# Tuning a nanobody against a clostridial iron-sulfur cluster assembly protein

The target was an iron-sulfur cluster assembly accessory protein from Clostridia, possibly a single domain of it, and the binder was a nanobody.

Target sequence: MEFTFDEKAKNALNELIENSSEEYVRIKVFYGCGRPAYDLYPDFKSDEDEEVIISGIKFVVNKKDVRACNKLEIKYDKEVFNKGFYIRDLD

Starting nanobody: QVQLVESGGGLVQAEGSLRLSCLVSGDWQGARVMGWYRQAPGKQREFVARIDDEGNIRYADSVRGRFTISKDNSKKTLYLQMGSLQPEDTAVYYCRLIGFLIYWGQGTQVTVSS

The two are predicted to dock like this:
Amino acid sequence: MEFTFDEKAKNALNELIENSSEEYVRIKVFYGCGRPAYDLYPDFKSDEDEEVIISGIKFVVNKKDVRACNKLEIKYDKEVFNKGFYIRDLD
Amino acid sequence: QVQLVESGGGLVQAEGSLRLSCLVSGDWQGARVMGWYRQAPGKQREFVARIDDEGNIRYADSVRGRFTISKDNSKKTLYLQMGSLQPEDTAVYYCRLIGFLIYWGQGTQVTVSS
């Protein structure tokens, strides 16, 4: 799993974790017609998760979803994106 | 957007029980994680329990076996059943919801007397 993000997104991810008791950024995958959709939020790691550490940020993805998370781009902009974060599949 | 209102706190004797409720107004279906935190005087806010949108539950070690988190989708309410209460459980208990944003309730006081 390869996640790419700029300094703005990295700072936002670090603030997200710093303001919670959870140690990990969870990538949640939603399936439908066409490409998967993604969400992220702070969470704990379980035995059902695969972990990656990128730029000092710990991510968890459920093992069932790892295939959908091969190459992701994470962007952050409160003025442009509804939740501040935007995630897209680069595959 | 989302408002959280806790209730059910109060004064209880050691070994007693309480049930906290957190009524959610607004986007219940968008909730990813709902949980309880607590803050004792002079201490940092600490994790108590959480339930995610798939029904997976996590407890802090200090409350495992004594507390039960649950939710009622029809009432848009998160619960914390607290049993075998000890003086160390005395705190303000906060509901937290992770959805579009992270939302906090106002807190409800739980006081456990010895």
């Amino acid at each position: 799993m390869e996640f790419t993000f700029d300094e703005k997104a990295k700072n936002a991810l670090n603030e997200l974790i710093e303001n919670s008791s959870e140690e990990y950024v969870r990538i949640k995958v939603f399936y439908g017609c066409g490409r998967p959709a993604y969400d992220l939020y702070p969470d704990f790691k379980s035995d059902e998760d695969e972990e990656v550490i990128i730029s000092g940020i710990k991510f968890v993805v459920n093992k069932k979803d790892v295939r959908a998370c091969n190459k992701l781009e994470i962007k952050y902009d409160k003025e442009v994106f509804n939740k501040g974060f935007y995630i897209r599949d680069l595959d | 957007q989302v408002q959280l209102v806790e209730s059910g706190g109060g004064l209880v004797q050691a070994e007693g029980s309480l049930r906290l409720s957190c009524l959610v107004s607004g986007d219940w279906q968008g909730a990813r994680v709902m949980g309880w935190y607590r803050q004792a005087p002079g201490k940092q806010r600490e994790f108590v329990a959480r339930i995610d949108d798939e029904g997976n539950i996590r407890y802090a070690d200090s409350v495992r076996g004594r507390f039960t988190i649950s939710k009622d989708n029809s009432k848009k309410t998160l619960y914390l059943q607290m049993g075998s209460l000890q003086p160390e459980d005395t705190a303000v208990y906060y509901c937290r919801l992770i959805g579009f944003l992270i939302y906090w309730g106002q807190g409800t006081q739980v006081t456990v007397s010895s």

The site centred on strands bearing the target's Lys28, Phe30, Asp39, Tyr41, Pro42 and Asp43, bordered by loops carrying Glu22, Phe44 and Phe81 to Lys83. Numbering is sequential along each chain and follows no antibody scheme.

All structures and outcomes here were computed, and none was measured. Each mutant was compared with the parent, the best design up to that point.

## Mutant 1

R32H, D53E and F100I were predicted to be detrimental. In CDR1, Arg32 had formed a salt bridge with the target's Asp39; histidine, usually uncharged, made a hydrogen bond instead. Glu53 in CDR2 preserved the salt bridge to target Lys28. In CDR3, Ile100 hydrogen-bonded to the backbone of target Lys83 but lost phenylalanine's packing there and on Asn82.

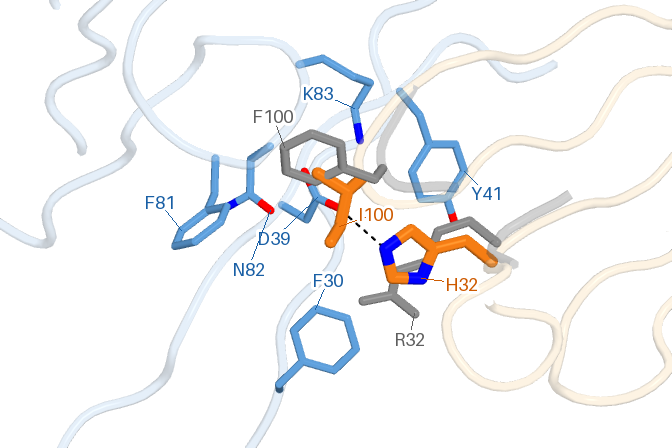
R32H and F100I near target Asp39, Tyr41 and Lys83, with old side chains gray, new ones orange and target residues blue. Each close-up shows one of several predicted models, with close polar atoms joined by dashes; some don't hold up in repeat predictions, and the text doesn't count them.

## Mutant 2

In the model, R96D, I98T and F100L appeared to compromise binding. Aspartate at CDR3 position 96 forfeited arginine's salt bridge to target Glu22, which it would tend to repel. The nanobody docked differently: Thr98 lay against target Lys83 instead of Tyr41 and Pro42, and Leu100 reached Leu40 and Phe85.

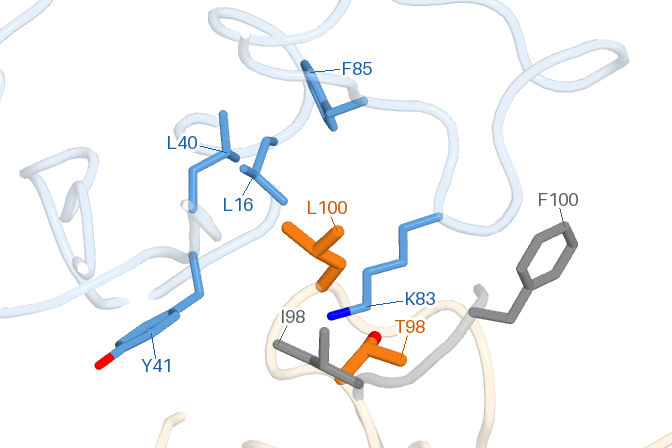
F100L and I98T near target Leu40, Tyr41, Lys83 and Phe85, with the old binder laid onto the new pose.

## Mutant 3

With N56R and R58N in CDR2, the parent was predicted to be outperformed. Asn56 had lacked a stable contact, whereas arginine paired with the target's acidic Asp43, despite the nearby positive Arg26. Asn58 still rested on target Phe44. The binder's Arg50 also gained a salt bridge to target Glu22 and a hydrogen bond to the Pro42 backbone. These gains plausibly outweighed a few losses elsewhere, and this mutant became the parent.

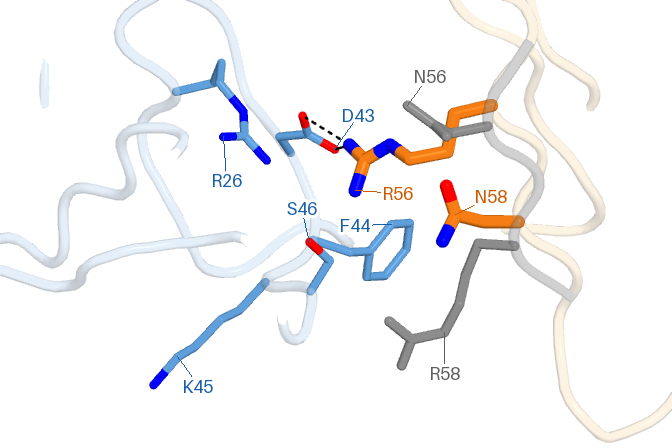
N56R and R58N beside target Arg26, Asp43 and Phe44.

## Mutant 4

With R32H and E54Y, binding was expected to decrease. His32 again only hydrogen-bonded to target Asp39, while Tyr54 in CDR2 lay against target Lys28 without glutamate's salt bridge. Losing two charge pairs was the likely cost.

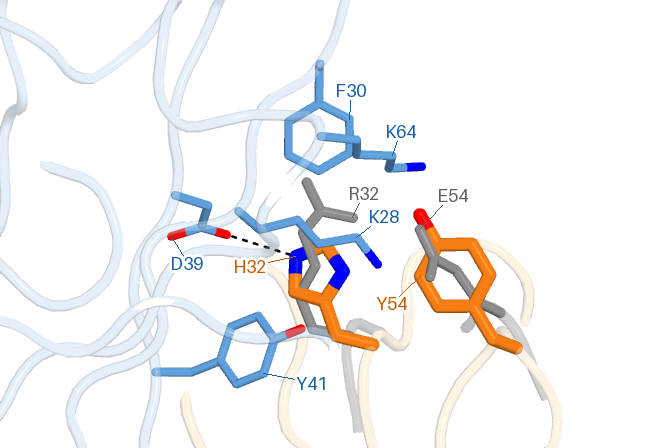
R32H and E54Y near target Lys28, Phe30, Asp39 and Tyr41.

## Mutant 5

For R56L and R96Y, the prediction was much worse binding. The arginines' salt bridges to target Asp43 and Glu22 both disappeared, and the pose shifted. Leu56 found no lasting partner, and Tyr96 only grazed target Phe44.

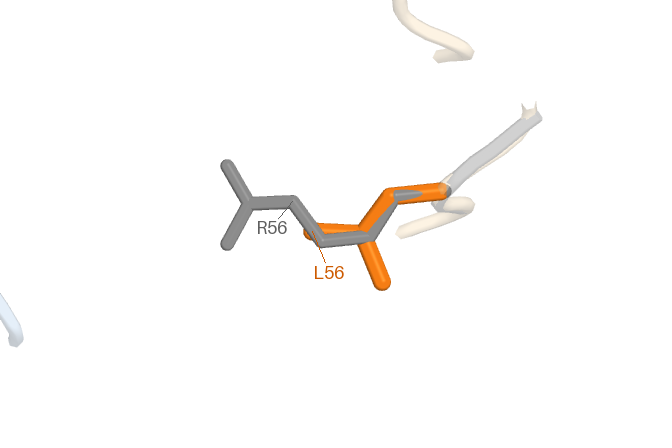
R56L, with the old binder laid onto the new pose and no target residue close enough to draw.

## Mutant 6

R50Y, E54L and F100G were judged strongly detrimental in the prediction. No reliable complex emerged, so only the parent's contacts offered clues. Its Arg50 had bridged target Glu22 and Asp43, Glu54 had paired with Lys28, and Phe100 had packed against Asn82. None of the replacements offered the same charge or bulk.

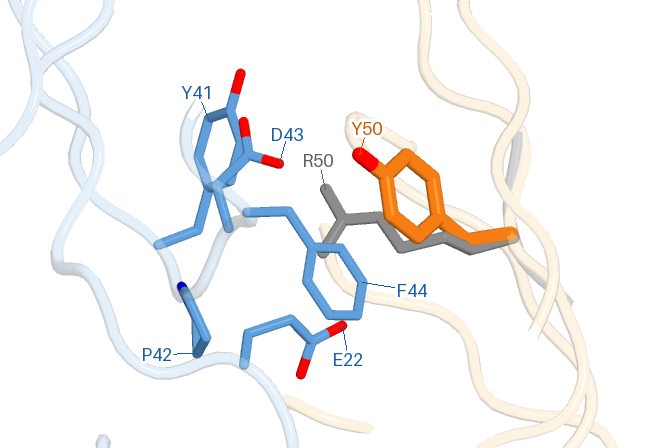
R50Y laid onto the parent's pose near target Glu22, Asp43 and Phe44.

## Mutant 7

G30V, V33A and L101G appeared to boost predicted binding. In CDR1, position 30 made no consistent contact before or after, and Ala33 gave up valine's packing on target Tyr41. In CDR3, Gly101 merely brushed target Lys83, as leucine had, while Ile102 newly packed against target Pro42. The contacts did not readily explain the gain, though the loops may have settled differently. All three substitutions passed into the new parent.

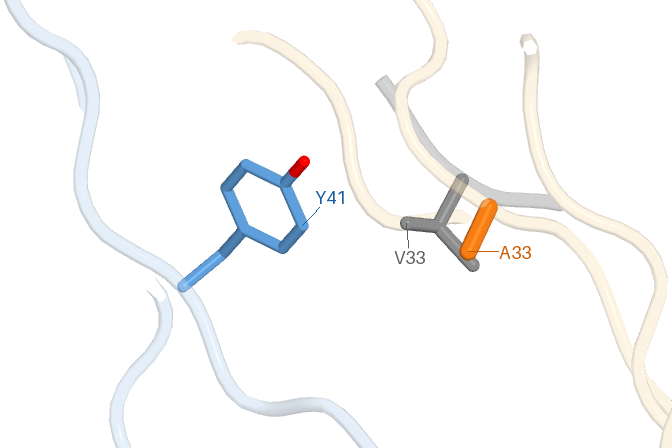
V33A beside target Tyr41.

## Mutant 8

Against N58G and F100H, the parent was predicted to remain by far the better binder. The mutant could not be placed with confidence. Glycine removed the side chain that had met target Phe44, and histidine put a smaller, more polar ring where Phe100 had contacted target Phe81 and Asn82.

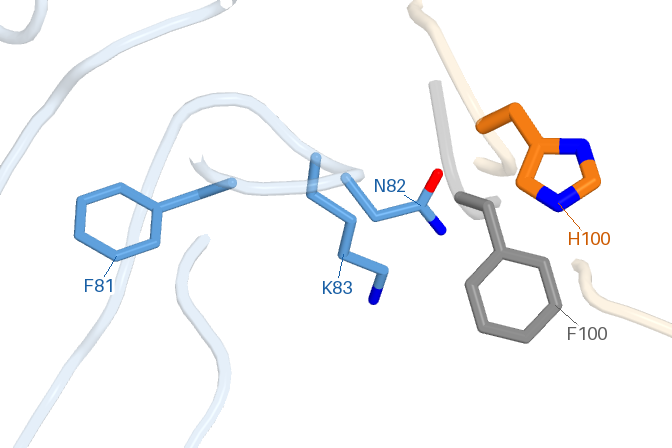
F100H near target Phe81, Asn82 and Lys83.

## Mutant 9

With R56V and N58P, binding was expected to fall sharply, and the pose was again uncertain. Valine could not replace arginine's salt bridge to target Asp43, and proline may have distorted the binder's backbone beside target Phe44.

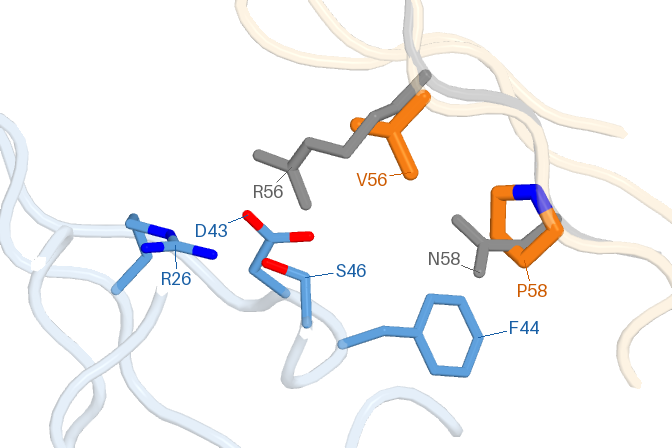
R56V and N58P laid onto the parent's pose near target Arg26, Asp43 and Phe44.

## Mutant 10

For R96K and F100G, the computed call was worse. Lysine kept the salt bridge to target Glu22. Gly100, however, lost the packing on target Phe81 and Asn82, and both it and Gly99 lost their hydrogen bonds to Lys83. The missing ring seemed the likelier cause, although neither substitution was tested alone.

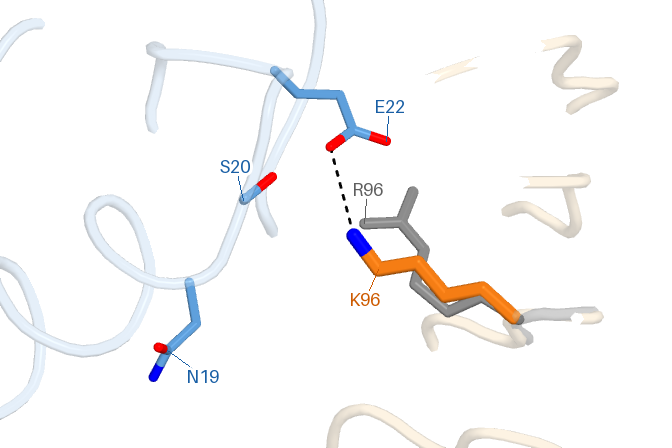
R96K near target Asn19, Ser20 and Glu22.

## Mutant 11

R32Q, G99T and F100L were predicted to be highly detrimental. Neutral Gln32 hydrogen-bonded to target Asp39 and stayed on Tyr41, but lost arginine's salt bridge and its packing on Phe30. Thr99 and Leu100 retained the backbone bonds to target Lys83, though leucine no longer packed on Asn82. Keeping those hydrogen bonds was apparently not enough.

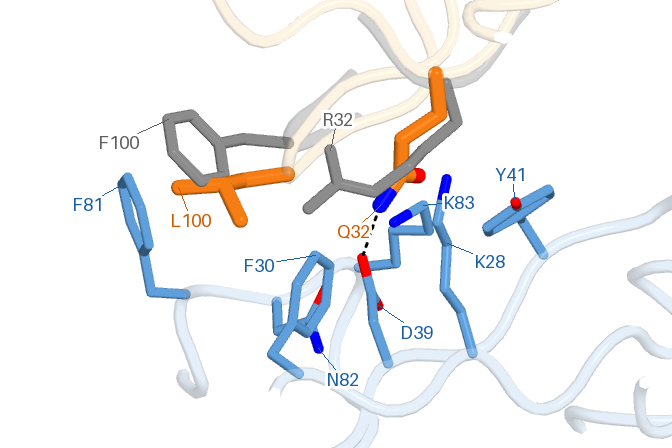
R32Q and F100L near target Phe30, Asp39, Tyr41, Phe81 and Asn82.

## Mutant 12

In the model, R50Y, I98A and F100W appeared to compromise binding severely, and no dependable pose was found. Tyrosine again removed the charge between target Glu22 and Asp43, alanine shortened the side chain that had met Tyr41, and tryptophan added bulk beside Phe81. Their separate effects could not be resolved.

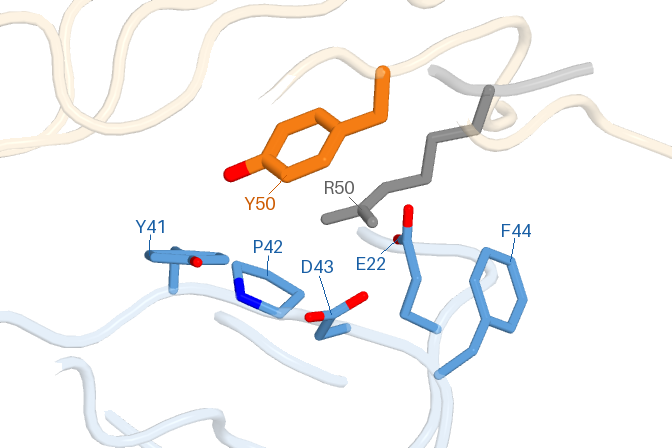
R50Y near target Glu22, Pro42, Asp43 and Phe44.

## Mutant 13

With R32N, R56K and G99I, the parent was predicted to stay far ahead. Asn32 hydrogen-bonded to target Lys28 and Asp39 but lost the salt bridge and the Phe30 contact. Lys56, although positive, no longer paired with target Asp43. Ile99 lost glycine's bond to target Lys83, and the binder's Phe100 moved from Phe81 toward Phe30 and Asp39.

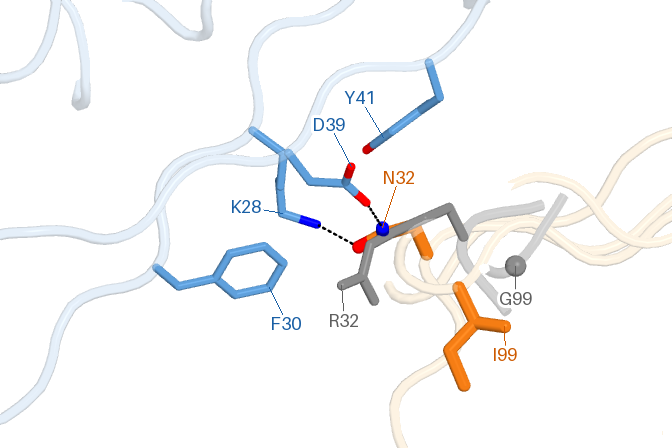
R32N and G99I with target Lys28, Phe30, Asp39 and Tyr41.

## Mutant 14

With R32H and N58R, binding was expected to weaken. His32 once more traded the salt bridge to target Asp39 for a hydrogen bond. Arg58 stayed on target Phe44 and hydrogen-bonded to the Lys45 backbone, but the binder's Glu54 and Arg56 lost their salt bridges to Lys28 and Asp43.

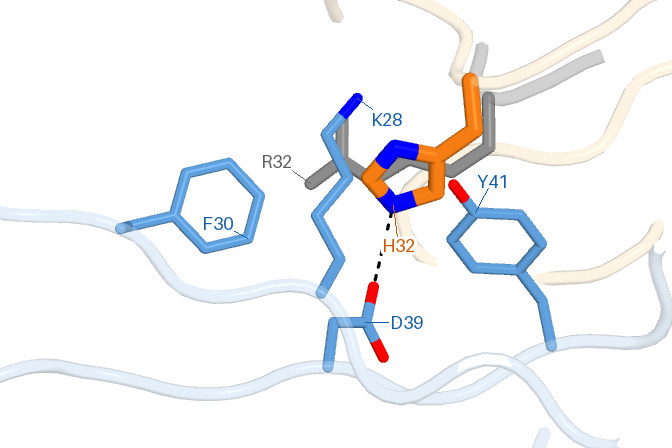
R32H near target Lys28, Phe30, Asp39 and Tyr41.

## Mutant 15

For N58L and G101E, the prediction was far worse binding. Leu58 packed on target Phe44 as asparagine had, and Glu101 formed no salt bridge with Lys83. The binder's Arg56 gained one with target Glu48, but Arg50 lost its hold on Glu22 and the Pro42 backbone, a plausible source of the decline.

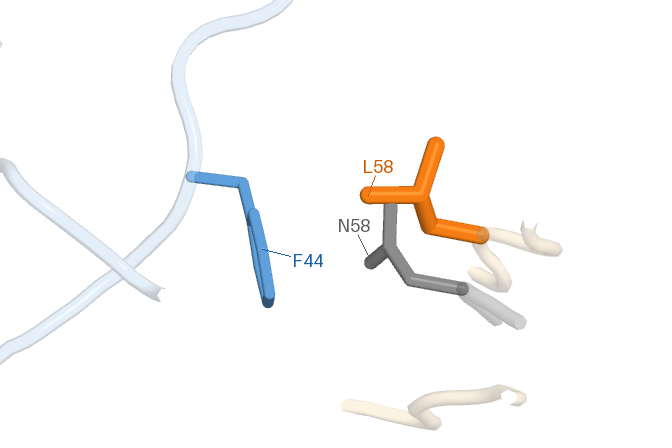
N58L beside target Phe44.

## Mutant 16

R32H and N58I were computed to be detrimental. His32 again lacked the salt bridge to target Asp39, and Ile58 kept the Phe44 contact. As with Leu58, the binder's Arg56 reached target Glu48 while Arg50 released Glu22 and Pro42. This suggested that a hydrophobic residue at 58 might shift the neighbouring arginines.

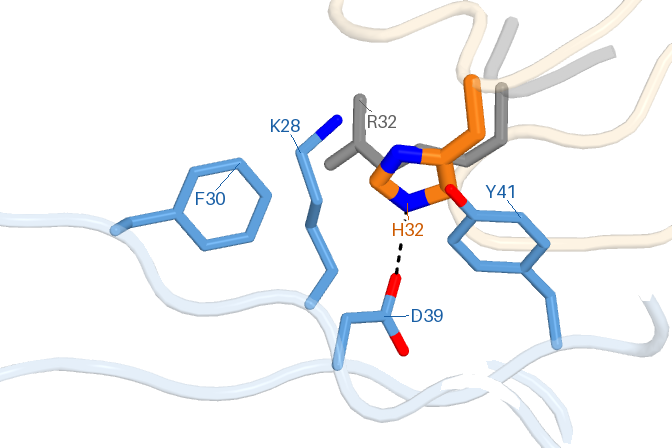
R32H with target Lys28, Phe30, Asp39 and Tyr41.

## Mutant 17

R56S and R96Y appeared to undermine predicted binding greatly, leaving no trustworthy pose. As in mutant 5, uncharged residues replaced the arginines that had paired with target Asp43 and Glu22, which probably removed important anchors.

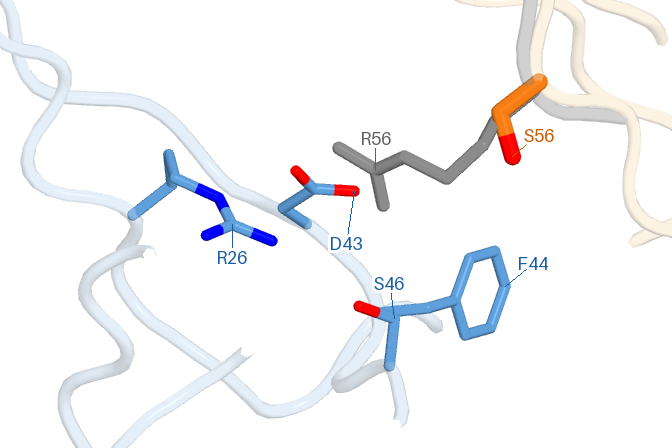
R56S laid onto the parent's pose near target Arg26, Asp43 and Phe44.

## What the predictions favor

The best design was mutant 7, carrying G30V, V33A, N56R, R58N and L101G. Its interface was modelled with confidence, and it was predicted to bind far better than the starting nanobody.

Final nanobody: QVQLVESGGGLVQAEGSLRLSCLVSGDWQVARAMGWYRQAPGKQREFVARIDDEGRINYADSVRGRFTISKDNSKKTLYLQMGSLQPEDTAVYYCRLIGFGIYWGQGTQVTVSS

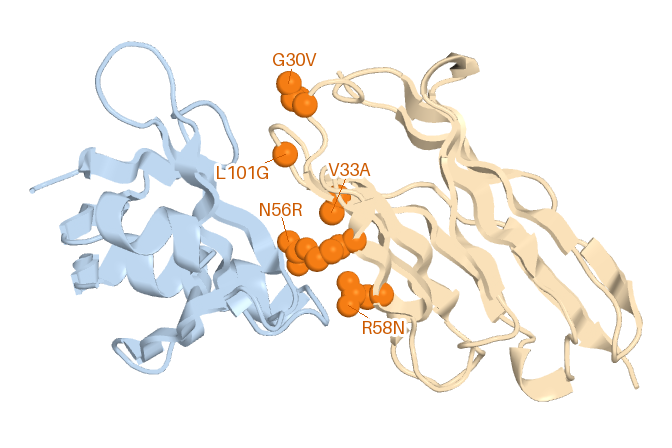
The final complex, with the target pale blue, the binder pale orange and side chains that differ from the start as orange spheres.

Substitutions always came in groups, so preferences at single positions are inferences. The predictions favor arginines facing the target's acidic residues: binder position 32 for Asp39, 50 and 56 for Asp43, and 50 and 96 for Glu22. Lysine kept the salt bridge at 96 but not at 56. Acidic side chains at 53 and 54 complement target Lys28.

Around these charges, the favored binder packs Ile98 on target Tyr41, Ile102 on Pro42, and Phe47 and Asn58 on Phe44. Phe100 lies against target Phe81 and Asn82, while its backbone and that of Gly99 hydrogen-bond to Lys83.

The changes to avoid are those that accompanied weaker predicted binding: neutralizing the arginines or Glu54, replacing Asn58 or Phe100, and enlarging Gly99.